The target is a sulfurtransferase from Gammaproteobacteria, possibly one domain of it: MLTADPLRRDSEGYLFDPEQWSETVAEAMAREADLTLSDDHWNVLRFMRRHLASEGVAPDVRHVVDFLVAQGELDKKRAKEHLFKLFPYGYMQQACKIAGFQRPRAWSTG

The starting binder is a nanobody, numbered sequentially along its chain: QVQLQESGGGLVQAGGSLRLSCAASGNISDLAVMGWYRQAPGKEREFVAAIFSGGSTIYADSVKGRFTISRDNAKNTVYLQMNSLKPEDTAVYYCASPLEDYWGQGTQVTVSS

Predicted complex (target, then binder):
């Protein structure tokens, strides 16, 4: 049976409309990739959503690393390691998708 | 900005070995983690192994004990030694710096029975 409020997602699974995001949506998206969101995952995801709300743009990985360092338990190297362990498929392709951001434009990567 | 290029793939019999190389165009010591991923036909890309700048490593359960990731900072190169290969290891293997979203083009590994 189809739901009354279907979420619109692109072919890669990103939300078309970031305003339709909720923490319940994030859990559903994570479960599709066999990921159970721990408190550490939520610490990052909630920061990402707060950053979008306050700054009007999605945070990049540097913003998240700086946030983790500012919490006082990790230096920059360990914050990057921590972030990788949470989202081993990458910041853009995993964390941003679960955080309900739109699919990023094609980036020039090396 | 770092560019990544894989090499060393090919056709190998089950039980055999291959060594993949990932050459980086930039200084990999600035990258906290380098990893190997693979994608078999019709399947999602899956994590294989990662190595942190401090030398510690993580492996997917399916490859533990058979694959070894290593790095040579002087050569800006990451390696994946694959032993005891199985047909289910057949895939395109990608080298990556996943936090920066840098990905190689991939190298095909085919394991025949």
């Amino acid at each position: 049976m189809l739901t009354a409020d279907p979420l619109r997602r692109d072919s890669e699974g990103y939300l078309f409309d970031p305003e339709q995001w909720s923490e319940t949506v994030a859990e559903a998206m994570a479960r599709e990739a066999d990921l159970t969101l721990s408190d550490d995952h939520w610490n990052v995801l909630r920061f990402m959503r707060r950053h979008l709300a306050s700054e009007g743009v999605a945070p990049d990985v540097r913003h998240v690393v700086d946030f983790l360092v500012a919490q006082g338990e990790l230096d920059k190297k360990r914050a990057k390691e921590h972030l990788f362990k949470l989202f081993p498929y990458g910041y853009m392709q995993q964390a941003c998708k679960i955080a309900g951001f739109q699919r990023p434009r094609a980036w020039s990567t090396g | 900005q770092v560019q990544l290029q894989e090499s060393g793939g090919g056709l190998v019999q089950a039980g055999g070995s291959l060594r993949l190389s990932c050459a980086a165009s930039g200084n990999i010591s600035d990258l906290a983690v380098m990893g190997w991923y693979r994608q078999a036909p019709g399947k999602e890309r899956e994590f294989v192994a990662a190595i942190f700048s401090g030398g510690s490593t993580i492996y997917a359960d399916s490859v533990k004990g058979r694959f070894t990731i290593s790095r040579d900072n002087a050569k800006n190169t990451v390696y994946l030694q694959m032993n005891s290969l199985k047909p289910e290891d057949t895939a395109v293997y990608y080298c990556a710096s996943p936090l920066e979203d840098y990905w190689g083009q991939g190298t095909q590994v085919t394991v025949s029975s």

All structures and outcomes here come from computation, not from experiment.

Q: What does D101Y/Y102P, in CDR3, do to the starting design, our first template?

A: It is predicted to weaken binding greatly. Binder D101 lay against target M92 and hydrogen-bonded to target Q93, whereas the two new residues only graze target T109. Losing that polar anchor may matter, though the proline could also distort the loop.

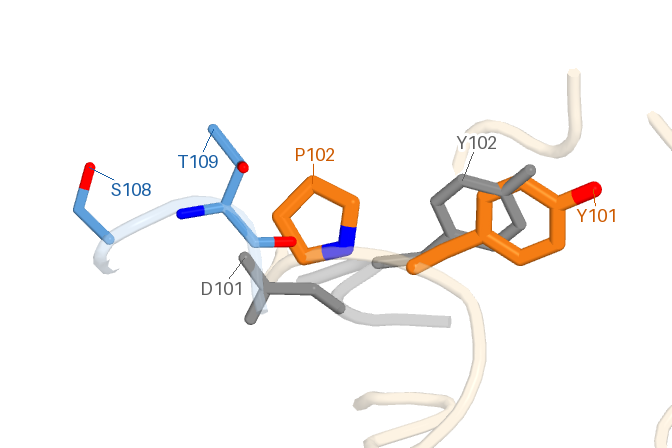
D101Y/Y102P near target S108 and T109, with old side chains overlaid in gray, new ones in orange and target residues in blue. The close-ups each come from a single predicted structure, whose polar contacts are dashed; the description keeps to bonds found in a majority of the models.

Q: How does A32Y/Y102S, spanning CDR1 and CDR3, compare?

A: This mutant scores far below the template. The binder's new Y32 keeps alanine's contact with target K80 and also reaches target K77, while position 102 has no lasting contact either way. These contacts do not explain the drop.

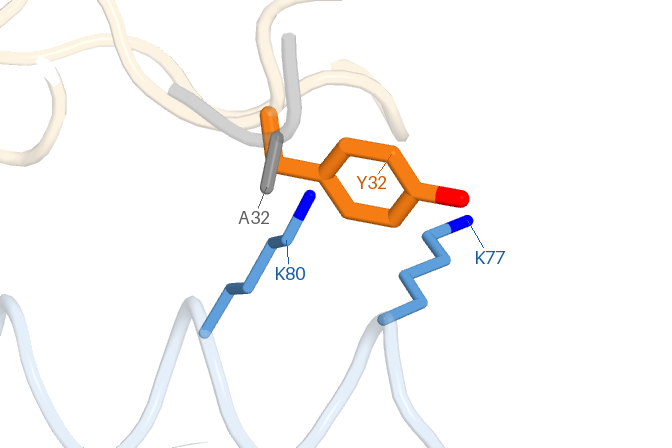
A32Y with target K77 and K80.

Q: What happens with V33A in CDR1 and I58V in CDR2?

A: Much weaker binding is predicted. Binder A33 still meets target F84, but V58 loses isoleucine's contact with target K85. Both side chains shrink, probably leaving the interface less well filled.

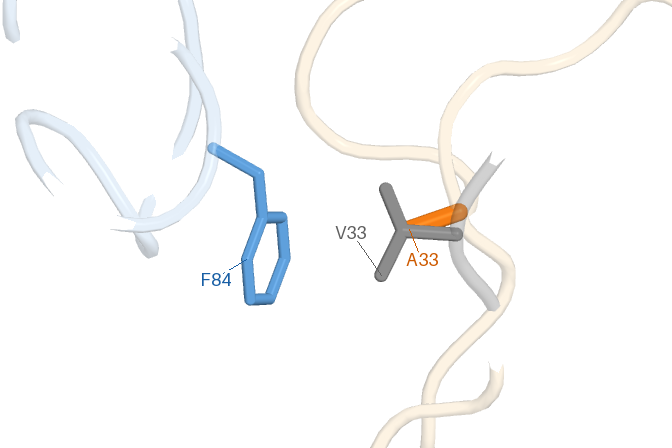
V33A with target F84.

Q: And V33M/A50R, in CDR1 and CDR2?

A: The pair scores far below the template. Binder V33 and A50 both rested on target F84, and the mutant cannot be placed reliably. Longer side chains, one of them charged, may crowd this aromatic ring.

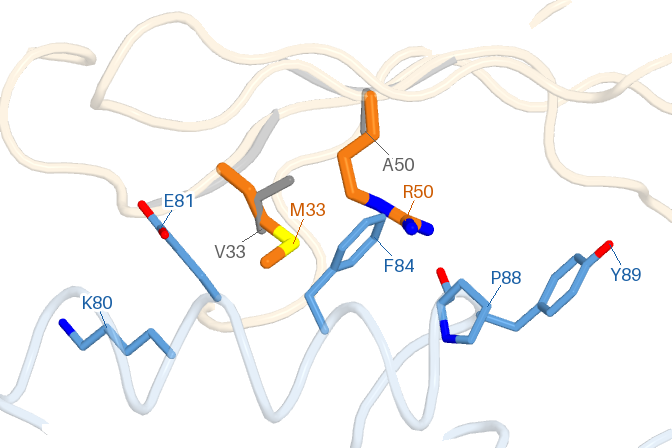
V33M/A50R laid onto the template's pose, near target F84, P88 and Y89.

Q: How does S53G/D101S, in CDR2 and CDR3, fare?

A: It is predicted to bind more weakly. Glycine gives up a faint contact with target K77, and binder S101 merely brushes target M92, Q93 and W107, without aspartate's hydrogen bond. Binder L99 gains target V61, but I58 loses target K85. Serine may be too short to replace the aspartate.

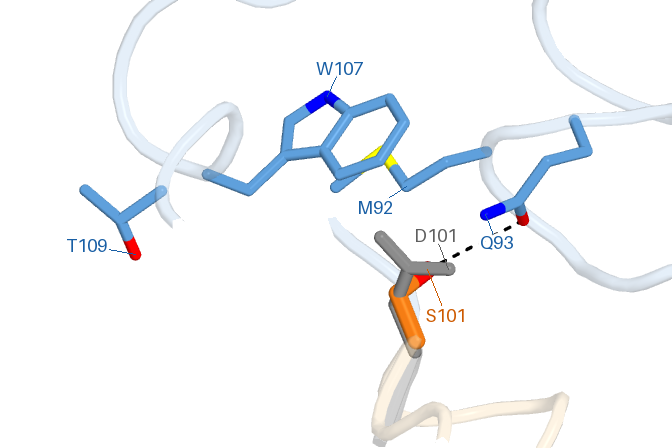
D101S with target M92, Q93 and W107.

Q: What comes of A32P/V33P, adjacent prolines in CDR1?

A: They are predicted to strengthen binding, and this mutant becomes the template. Binder position 32 lets go of target K80, but P33 now contacts both that lysine and target F84. Binder D30 gains a salt bridge to target K80, and S56 a hydrogen bond to target E81. Prolines restrict the backbone and may hold the loop in a useful shape, though neither is tested alone.

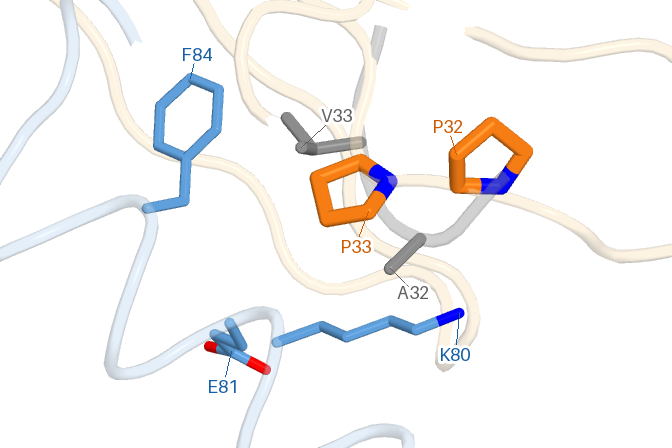
A32P/V33P with target K80, E81 and F84.

Q: What is the effect of D30E/P98M, in CDR1 and CDR3?

A: Predicted binding weakens sharply, and no dependable pose emerges. In the template, binder D30 pairs with target K80 and P98 sits against target F84. Glutamate keeps the charge, so the flexible methionine in place of a rigid ring is a plausible suspect.

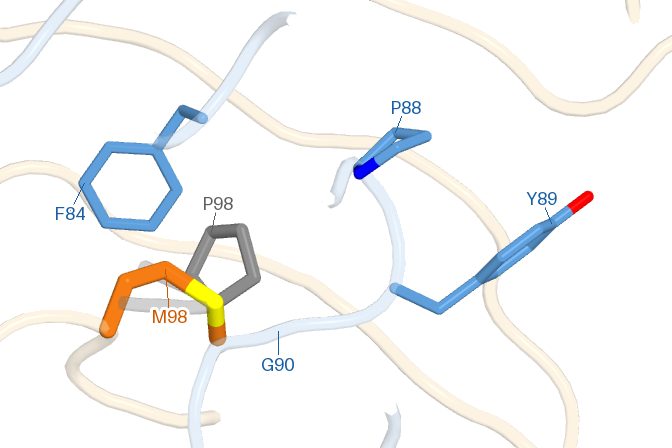
P98M with target F84, P88, Y89 and G90.

Q: Where does S56V/P98D, in CDR2 and CDR3, land?

A: It scores far below the template, with its placement uncertain. Valine lacks the hydroxyl that binder S56 offers target E81, and aspartate would put a charge beside the nonpolar target F84. Either could be costly.

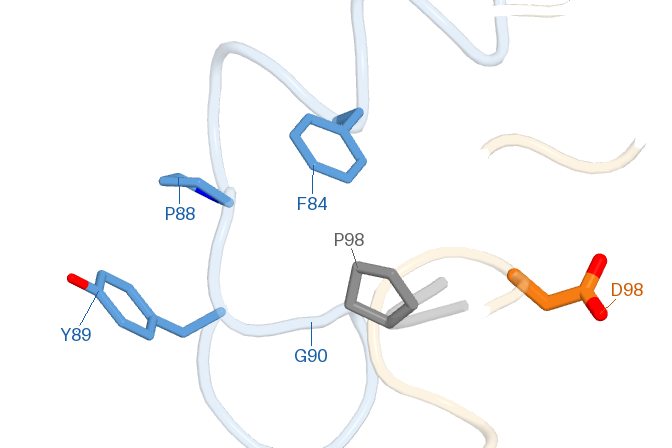
P98D laid onto the template's pose, near target F84, P88 and Y89.

Q: What about S53E/I58K, both in CDR2?

A: This mutant scores above the template and replaces it. Binder E53 keeps serine's contact with target K77 and adds a salt bridge to target K80, while binder D30 loses its own. Binder K58 lies against target K85 as isoleucine did, presumably through its hydrocarbon stem, and L99 picks up target V61. An acid suits the neighboring target lysines, but the gain belongs to the two mutations together.

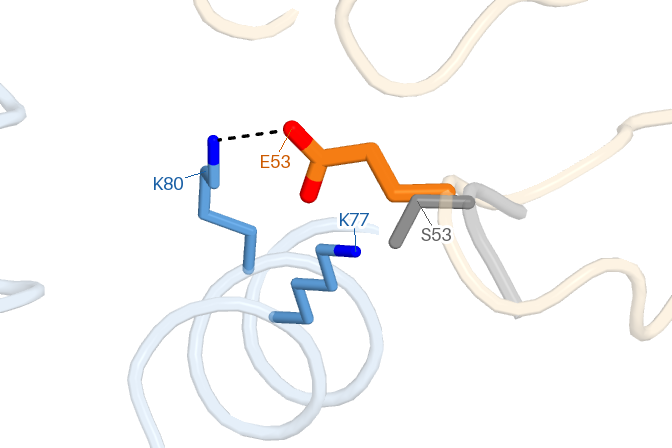
S53E with target K77 and K80.

Q: How does F52Y/D101K, in CDR2 and CDR3, perform?

A: It is predicted to bind far more weakly, and the model finds no trustworthy pose. Binder F52 lies across target E81, F84 and K85, where an added hydroxyl may fit poorly. Lysine reverses the charge of the binder residue that hydrogen-bonds to target Q93.

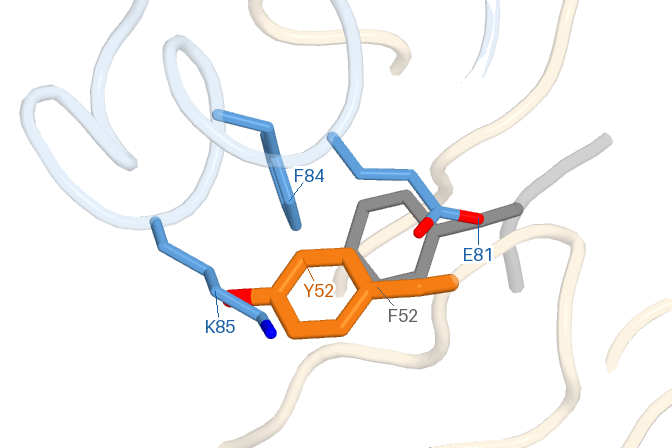
F52Y with target E81, F84 and K85.

Q: What follows from P33F/P98M, in CDR1 and CDR3?

A: The mutant scores far below the template and has no reliable placement. Both binder prolines contact target F84, with P33 also touching target K80 and P98 now sharing a backbone hydrogen bond with target Y91. Larger, more mobile residues probably upset this close fit.

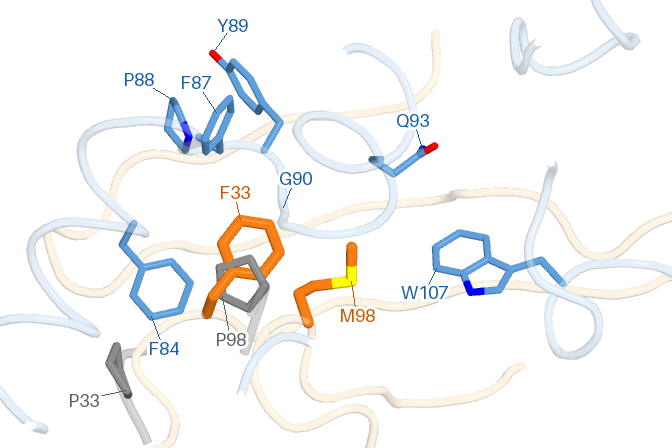
P33F/P98M near target F84, P88, Y89 and G90.

Q: And F52L/D101E, in CDR2 and CDR3?

A: A large weakening of binding is predicted, with the pose unresolved. Leucine stays hydrophobic but offers target F84 no flat ring. Glutamate stays acidic but may overreach target Q93. Shape seems to matter as well as chemical class.

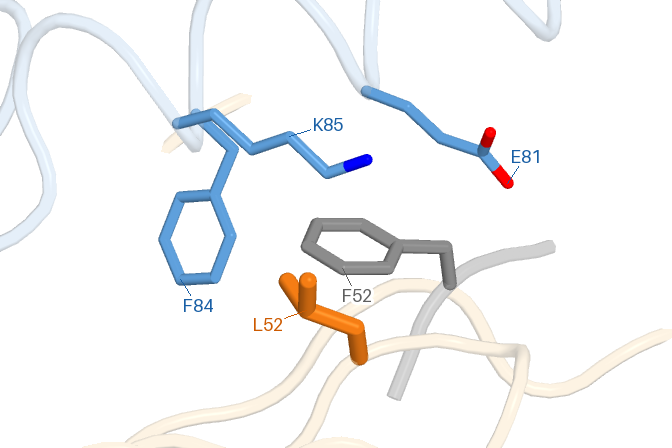
F52L with target E81, F84 and K85.

Q: What does P98T/L99W do in CDR3?

A: It scores far below the template, and its position on the target is uncertain. Binder L99 nestles among target V61, K80, L83 and F84, a space that may be too tight for tryptophan. Threonine also removes the proline ring next to target F84.

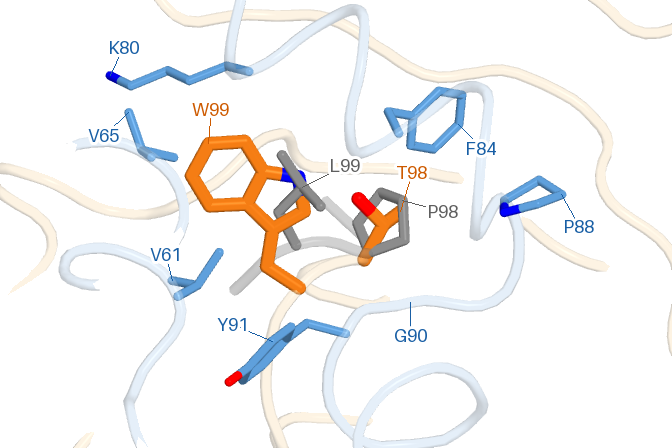
P98T/L99W near target V61, K80, F84 and Y91.

Q: How does G35D/E53M, in CDR1 and CDR2, turn out?

A: Binding is predicted to be much weaker, and no convincing pose is found. Binder G35 just brushes target F84, so aspartate would bring bulk and charge near that ring. Methionine cannot make the salt bridge from binder E53 to target K80.

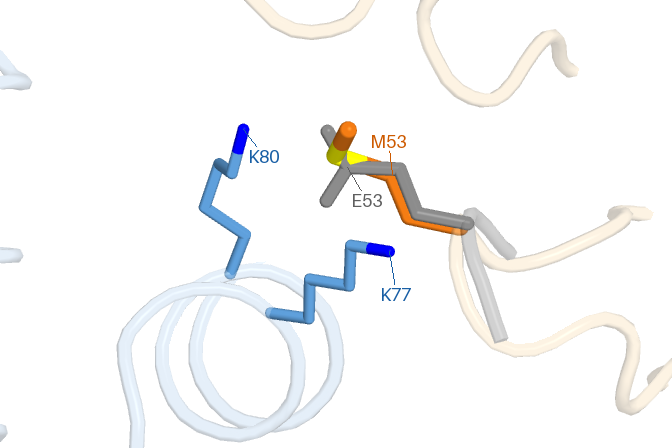
E53M laid onto the template's pose, with target K77 and K80.

Q: What is the result of F52V/S56L in CDR2?

A: The mutant scores far below the template, and the binder shifts. Its V52 only skims target E81, and L56 loses serine's hydrogen bond to that residue. Binder P33 and E53 lose their links to target K80, and F47 leaves target F84. The original pair may help seat the binder on this helix.

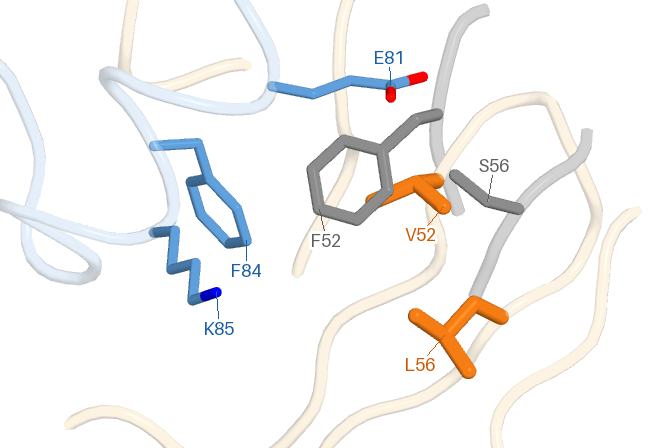
F52V/S56L with target E81, F84 and K85.

Q: What about E53D/E100D, in CDR2 and CDR3?

A: Shortening these acids is predicted to weaken binding. Binder D53 still touches target K77 but makes no salt bridge to target K80, and binder K58 slips off target K85. Position 100 has no stable contact before or after, so glutamate's longer reach at 53 is the likelier explanation.

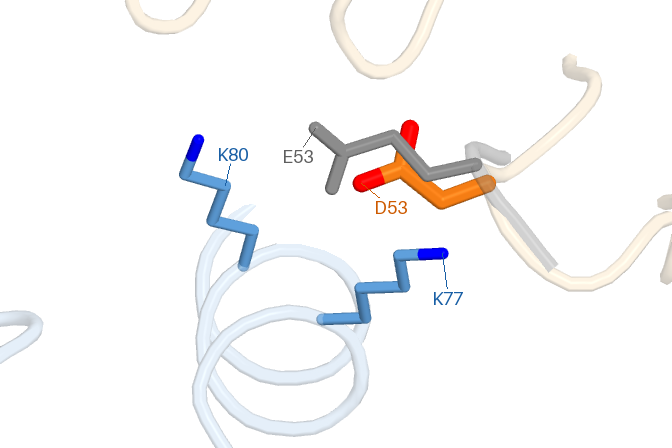
E53D with target K77 and K80.

Q: How does F52Y/L99I, in CDR2 and CDR3, compare?

A: It is predicted to bind much more weakly. Binder Y52 keeps phenylalanine's partners, while I99 retains target L83 and F84 but trades target V61 and K80 for G90 and Y91. Binder P33 moves from target K80 to E81, F47 loses target F84, and D30 and E53 form salt bridges to target K77, with the one to K80 gone. The new contacts apparently do not make up for the old.

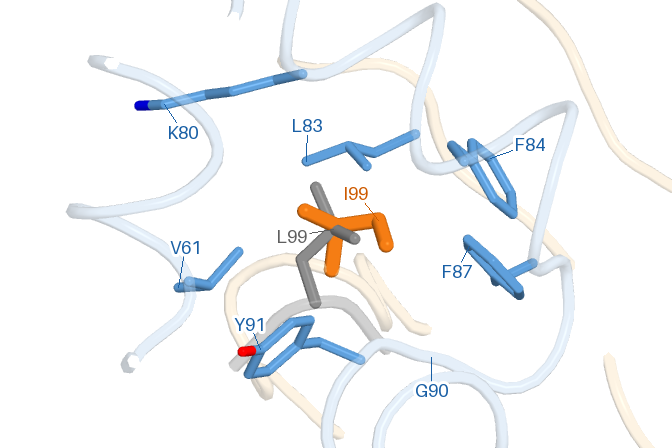
L99I with target V61, K80, L83, F84, G90 and Y91.

The best design carries A32P/V33P/S53E/I58K. It scores far above the start, and its interface is modelled with confidence: QVQLQESGGGLVQAGGSLRLSCAASGNISDLPPMGWYRQAPGKEREFVAAIFEGGSTKYADSVKGRFTISRDNAKNTVYLQMNSLKPEDTAVYYCASPLEDYWGQGTQVTVSS

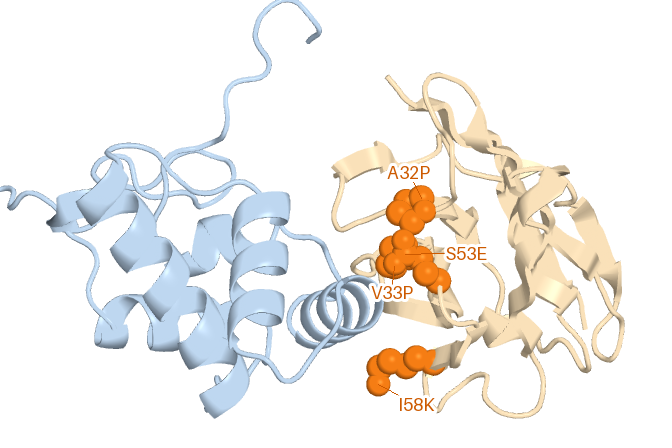
The whole final complex, with the target in pale blue, the binder in pale orange and the mutated side chains as orange spheres.

The predictions favor a snug, nonpolar surround for target F84, supplied by binder P33, F47, A50, F52, P98 and L99. They prefer prolines at binder positions 32 and 33, the original phenylalanine at 52 and proline at 98, and a leucine at 99 that also reaches target V61, K80 and L83.

Along the target's helix, they favor a glutamate at binder 53 long enough to pair with target K80, a serine hydroxyl at 56 for target E81, and a lysine at 58 lying against target K85. On the target's following loop, binder framework residues Y37 and F47 hold P88 and Y89 through packing and hydrogen bonds, although neither is varied here. Binder P98 bonds to the backbone of target Y91, and aspartate at binder 101 suits target M92 and Q93.

They disfavor added bulk or charge around target F84, trimming the side chains that cover it, and replacing binder F52, P98, L99 or D101, even with close relatives. Because every mutant carries two mutations, these preferences for individual positions remain inferences.